Client: The target is glutamyl-tRNA amidotransferase from unclassified Gammaproteobacteria.

Target sequence: MNDSQIPDSAIKKRIQEDANNALKAGEKFQLGVLRLILSSIKQYEVDNRKLINDKNVLLVLEKMVKQRKEAIIQFKQGNRIDLVEKETKEISILKEYLPEQLDELTTDKLIDQIIIKLDANSLKDMGKVMKELQDQAQGRIDMKLASEKIKNILQ

Starting minibinder: MKLKATIKIKGKEYTAIKEVDDDEEDKKLAIFEEMMDILMKDDDAFYDGFYSYDELEENATVEEIN

Structure prediction before any mutation:
Amino acid sequence: MNDSQIPDSAIKKRIQEDANNALKAGEKFQLGVLRLILSSIKQYEVDNRKLINDKNVLLVLEKMVKQRKEAIIQFKQGNRIDLVEKETKEISILKEYLPEQLDELTTDKLIDQIIIKLDANSLKDMGKVMKELQDQAQGRIDMKLASEKIKNILQ
Amino acid sequence: MKLKATIKIKGKEYTAIKEVDDDEEDKKLAIFEEMMDILMKDDDAFYDGFYSYDELEENATVEEIN
């Protein structure tokens, strides 16, 4: 039991430690964001009955960023600049736990290399291309945007 | 002909419908391409898993409809 609960996620540990430090420092806004991340991780672990690993923590973070980017679009349309600023601050904190993003040229080269490596040539291959890309990118790319690019290449 | 694919993922049901030519050589790929588009646009389906052709072939149902 306890051996199977050895944390598979160094990122989760870092978030827990940073939440403790934010509490001691009185950083209420940062603490609130870190607690939202930890809540999402706990939900994942309950739903899947296993400890989260770094790969899935990165996907949780990516989803949270995307949700906030979409909210910003809605708040701009509603002229709620105060809410745009709040979501933007939350994104900046979330991105501290994502590695630096690859630019589009580097991302495109990586996608092309993986497609060649796996000899992928149809949509039936999309799953293995996506899985390999996720393993190599380790949170450095927008996987949703990458999926659209891969689909267009493999069509 | 008109094809309908259905898959249930974590209690939520997703449906794709596509009209394909009767002489289409890979009708399953055609309807699964449509299903993949739907799943890729849904944040819950996308970020909880990358649903590949093999997973659709194993878990989705396909039927002809009017």

Consultant: All structures and effects on binding described here are computed predictions, not laboratory measurements.

Client: The first trial changes F to W at position 50, in a binder loop where the phenylalanine rests against the target's M130 and Q134. What happens?

Consultant: Predicted affinity rises, and this becomes the parent sequence, the base for further substitutions. Tryptophan keeps those contacts and also reaches the target's L59 and M143. Its larger ring system probably covers this mostly hydrophobic patch more fully.

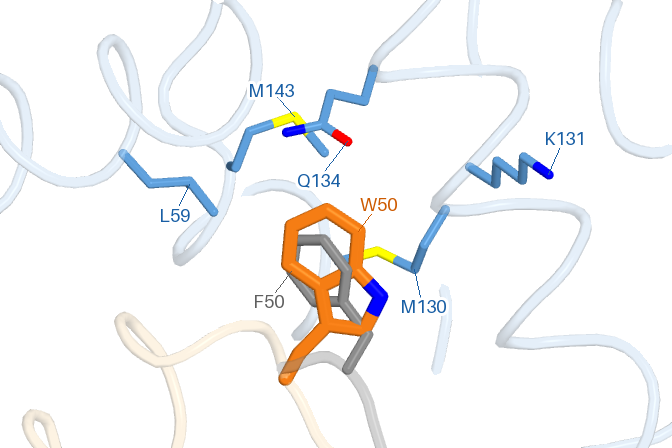
F to W at position 50, with the old side chain gray, the new one orange, and target L59, M130, K131, Q134 and M143 blue. Each close-up shows one of several predicted models, with close polar atoms joined by dashes; some don't hold up in repeat predictions, and the text doesn't count them.

Client: Trial 2 changes D to S at position 37 in helix 1, plus D to E at 44 and Y to S at 47 in helix 2. The aspartates form salt bridges with target K151 and K63 respectively, while the tyrosine lies against target L59, E62, K63 and K66.

Consultant: Predicted affinity falls sharply, and the binder cannot be placed reliably. Losing a charge pair and an aromatic surface could both matter, but their effects cannot be separated here.

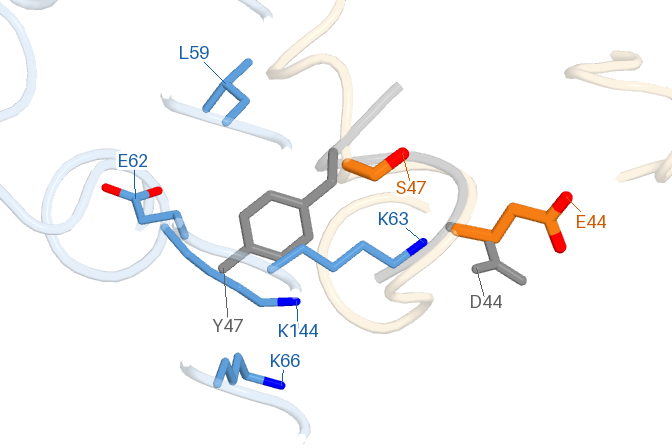
Y to S at position 47 and D to E at 44, overlaid on the earlier pose near target L59, E62, K63 and K66.

Client: Trial 3 is S to T at position 52, a loop residue that only grazes the target's G127.

Consultant: Predicted affinity rises, so T52 joins the parent sequence. Threonine sits more closely against target G127, perhaps because its extra methyl group fills space beside a residue with no side chain.

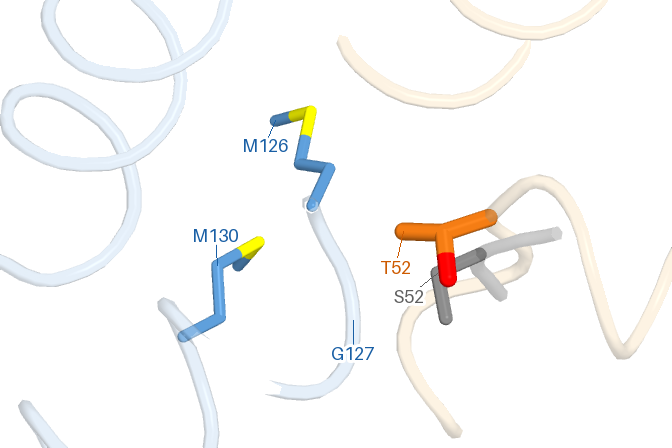
S to T at position 52, beside target M126, G127 and M130.

Client: Trial 4 alters helix 2: D to S at position 44, F to K at 46 and Y to F at 47. The aspartate pairs with target K63, the phenylalanine nestles among target M130, M143, K144 and S147, and the tyrosine meets target E62 and K63.

Consultant: There is a large fall in predicted affinity, with no dependable binding arrangement. A lysine among the target's methionines and beside its K144 looks unfavorable, though the other substitutions may contribute.

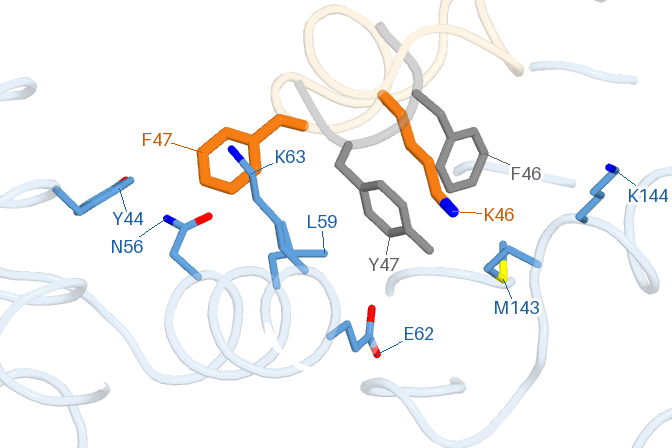
Y to F at position 47 and F to K at 46, with target residues including E62, K63, M143 and K144.

Client: What about F to I at position 46 alone? Trial 5 replaces that same ring between the target's M130, M143, K144 and S147.

Consultant: Predicted affinity falls steeply, and the complex is too uncertain to assign new contacts. Isoleucine is hydrophobic too, so the site seems to need the reach or flat shape of phenylalanine.

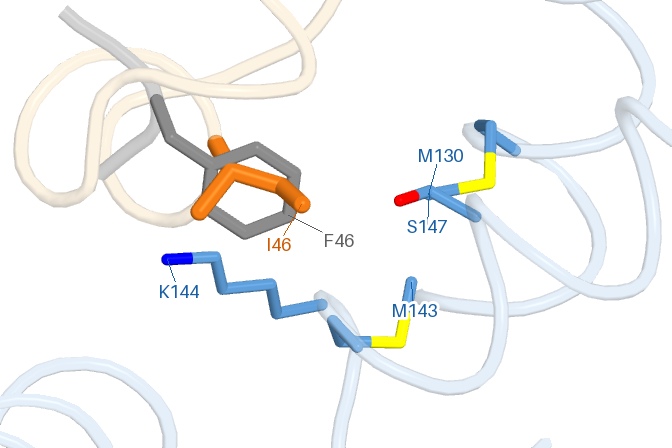
F to I at position 46, among target M130, M143, K144 and S147.

Client: Trial 6 changes Y to D at position 47, where the tyrosine leans on target E62 and K63.

Consultant: This brings a large fall in predicted affinity and leaves the binder's placement unresolved. Aspartate removes the broad ring and may be repelled by the target's E62.

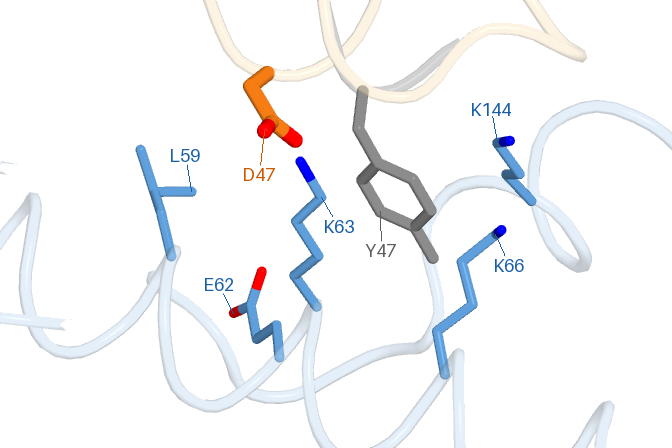
Y to D at position 47, near target L59, E62, K63 and K66.

Client: Trial 7 is F to Y at position 46, adding a hydroxyl to the ring that contacts target M130, M143, K144 and S147.

Consultant: Predicted affinity falls far below that of the parent sequence, and no trustworthy pose emerges. An aromatic ring is apparently not enough. The hydroxyl may crowd the site or become buried without a hydrogen-bond partner.

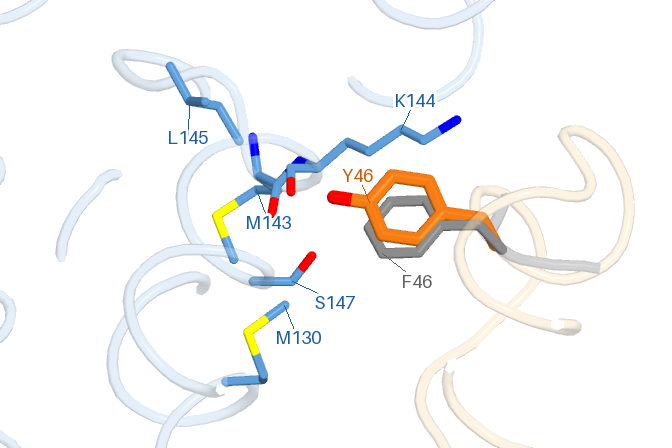
F to Y at position 46, with target M130, M143, K144, L145 and S147.

Client: Trial 8 combines D to E at position 44, F to D at 46 and Y to W at 53. The first two old residues meet target K63 and the M130 and M143 patch, respectively. The tyrosine, in helix 3, touches target K124.

Consultant: Predicted affinity falls heavily, without a reliable model of the contacts. Putting a charge into the methionine patch is a plausible cause, but this trial does not isolate it.

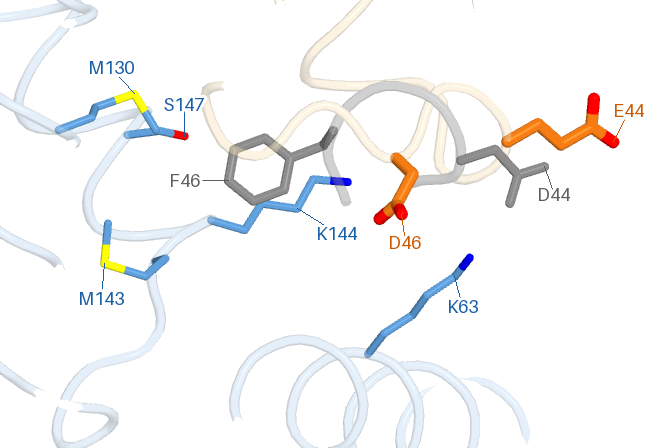
F to D at position 46 and D to E at 44, overlaid on the earlier pose near target K63, M130, M143 and K144.

Client: Trial 9 changes W to Y at position 50. In the parent sequence, this tryptophan spans target L59, M130, K131, Q134 and M143.

Consultant: The fall in predicted affinity is large. Of those partners, tyrosine retains only M130. Like the original phenylalanine, it is probably too small to span the patch, and its hydroxyl may suit the surroundings poorly.

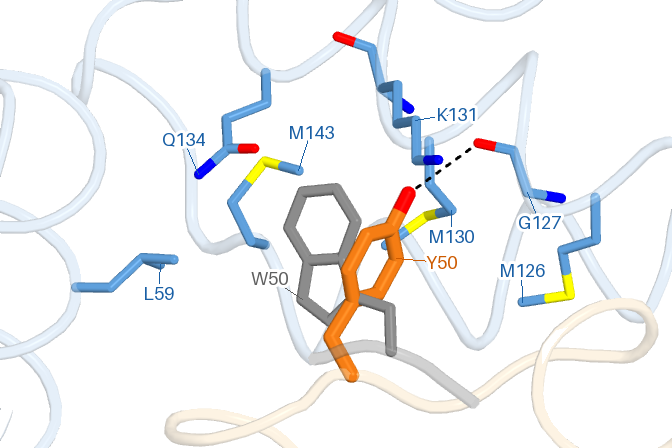
W to Y at position 50, with target residues including L59, M130, K131, Q134 and M143.

Client: Trial 10 makes D to E at position 43, F to Y at 46 and W to F at 50. The helix 2 aspartate forms salt bridges with target K66 and K144, close to the like-charged E70. Both rings contact target M130 and M143.

Consultant: Predicted affinity falls sharply, and the binding mode is uncertain. Each new ring is individually less favored than the one it replaces, so this says little about glutamate at 43.

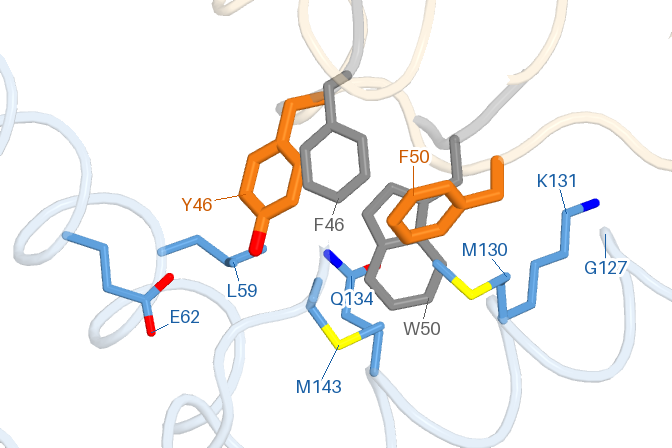
W to F at position 50 and F to Y at 46, near target L59, M130, Q134 and M143.

Client: Trial 11 has M to R at position 40, D to Q at 43 and W to V at 50. The helix 1 methionine touches target M126, S147 and K151, with a backbone hydrogen bond to K144. The aspartate pairs with target K66 and K144, and the tryptophan covers the patch around target M130.

Consultant: Again predicted affinity falls a long way, with no convincing placement. Lost hydrophobic coverage, lost salt bridges and a positive charge near target lysines could all contribute.

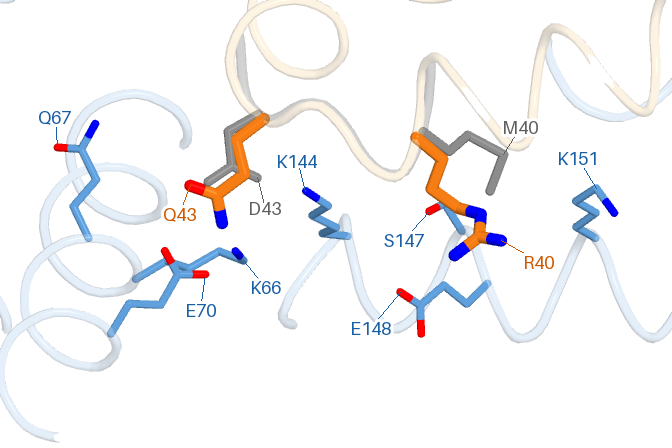
M to R at position 40 and D to Q at 43, overlaid on the earlier pose near target K66, K144, S147 and K151.

Client: Trial 12 changes D to Q at position 37, K to I at 41 in helix 1, and Y to F at 53. In that order, the old residues pair with target K151, brush target K144 and rest on target K124.

Consultant: Predicted affinity falls greatly. Glutamine trades the salt bridge for contact with target L123, isoleucine makes a backbone hydrogen bond to target K144, and phenylalanine stays on target K124. Despite some gains elsewhere, binder K10 and D26 lose their salt bridges to target D47 and K124. Weaker charge pairing may explain the result.

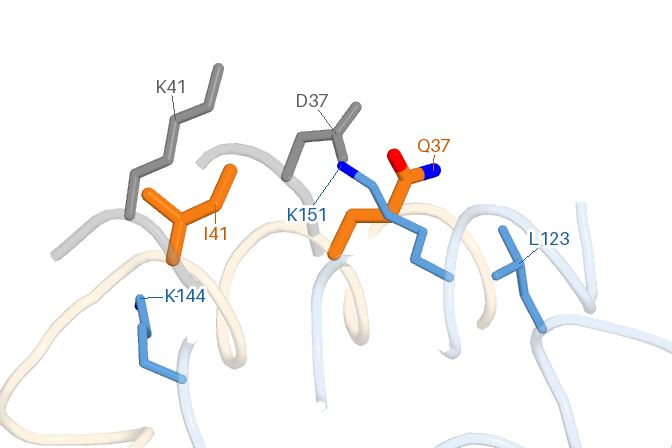
D to Q at position 37 and K to I at 41, with target L123, K144 and K151.

Client: Trial 13 takes D to H at position 37, K to D at 41 and W to V at 50. These residues supply the bridge to target K151, the faint contact with target K144 and the coverage around target M130.

Consultant: A steep fall in predicted affinity follows, and the new contacts cannot be trusted. Valine is probably too small to stand in for tryptophan, although it is never tried alone.

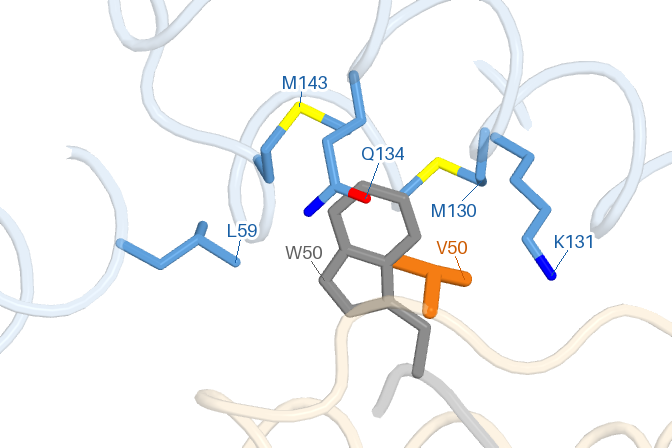
W to V at position 50, near target L59, M130, K131, Q134 and M143.

Client: Trial 14 is M to W at position 40, where methionine lies against target M126, S147 and K151 and has a backbone hydrogen bond to K144.

Consultant: Predicted affinity falls. Tryptophan keeps the same partners, and binder T52 gains contact with target M126, but binder M36 loses that residue and binder W50 loses target L59. The added bulk may nudge neighboring side chains out of place.

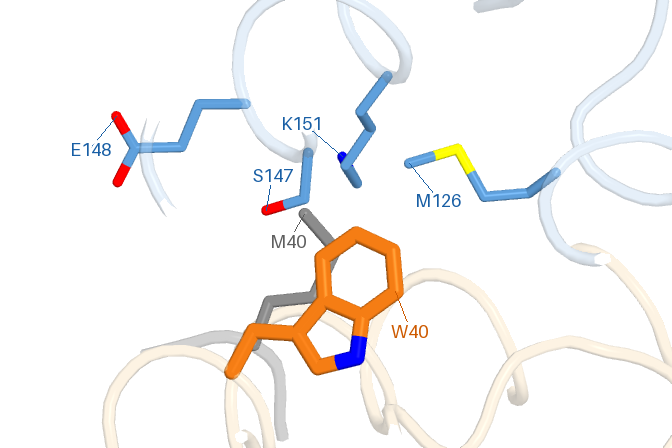
M to W at position 40, beside target M126, S147, E148 and K151.

Client: Trial 15 changes K to R at position 10, D to E at 37 and K to R at 41. The loop lysine at 10 forms a salt bridge with target D47, the aspartate forms one with target K151, and the other lysine skims target K144.

Consultant: Predicted affinity rises, and all three substitutions enter the parent sequence. Both bridges persist, binder R10 also reaches target Y44, and binder R41 makes a backbone hydrogen bond to target K144, though it sits near the positive K151.

Elsewhere, binder E33 and M36 gain contact with target K124, and binder W50 adds a backbone hydrogen bond to target K131, while binder D26 and M40 lose contacts. Longer side chains of unchanged charge may fit better, but no single substitution can take the credit.

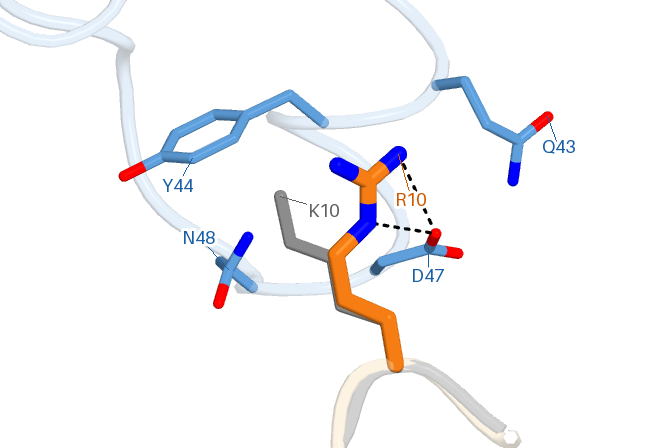
K to R at position 10, with the old binder overlaid on the new pose near target Q43, Y44, D47 and N48.

Client: Trial 16 makes R to E at position 10, M to F at 40 and D to S at 48. The arginine contacts target Y44 and D47, the methionine meets target M126 and K144, and the helix 2 aspartate lightly touches target Y44, N48 and N56.

Consultant: Predicted affinity holds about level, so the parent sequence stays. Glutamate hydrogen-bonds to target N48 but faces the like-charged D47. Phenylalanine adds target M130 and S147, and serine just grazes target N56. Binder E33 and E37 lose some packing, so gains and losses may cancel.

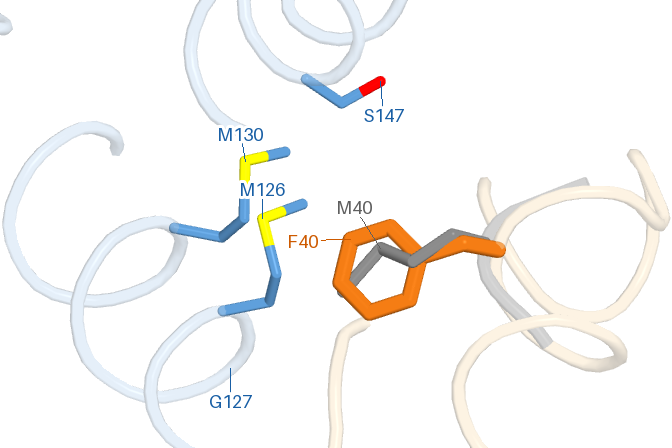
M to F at position 40, with target M126, G127, M130 and S147.

Client: Which design comes out best overall?

Consultant: The one from trial 15, with predicted affinity far above the start. It carries K to R at position 10, D to E at 37, K to R at 41, F to W at 50 and S to T at 52.

Final sequence: MKLKATIKIRGKEYTAIKEVDDDEEDKKLAIFEEMMEILMRDDDAFYDGWYTYDELEENATVEEIN

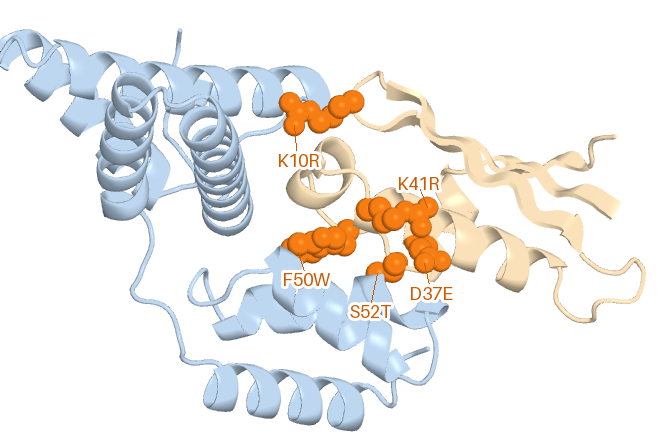
The final complex, with the target pale blue, the binder pale orange and side chains that differ from the start as orange spheres.

Client: What does this target want from a binder?

Consultant: The predictions favor aromatic side chains on the target's L59, M130 and M143 surface: phenylalanine at binder position 46, tyrosine at 47 and tryptophan at 50. Nearby, they prefer threonine to serine at 52 and methionine to tryptophan at 40.

Around that core, the favored design pairs acidic residues at 37, 43 and 44 with target K151, K144 and K63, and has arginines at 10 and 41, though these positions are only varied in combinations. The predictions argue against isoleucine or tyrosine at 46, aspartate at 47, smaller side chains at 50 and, less certainly, removing the acids that face the target's lysines.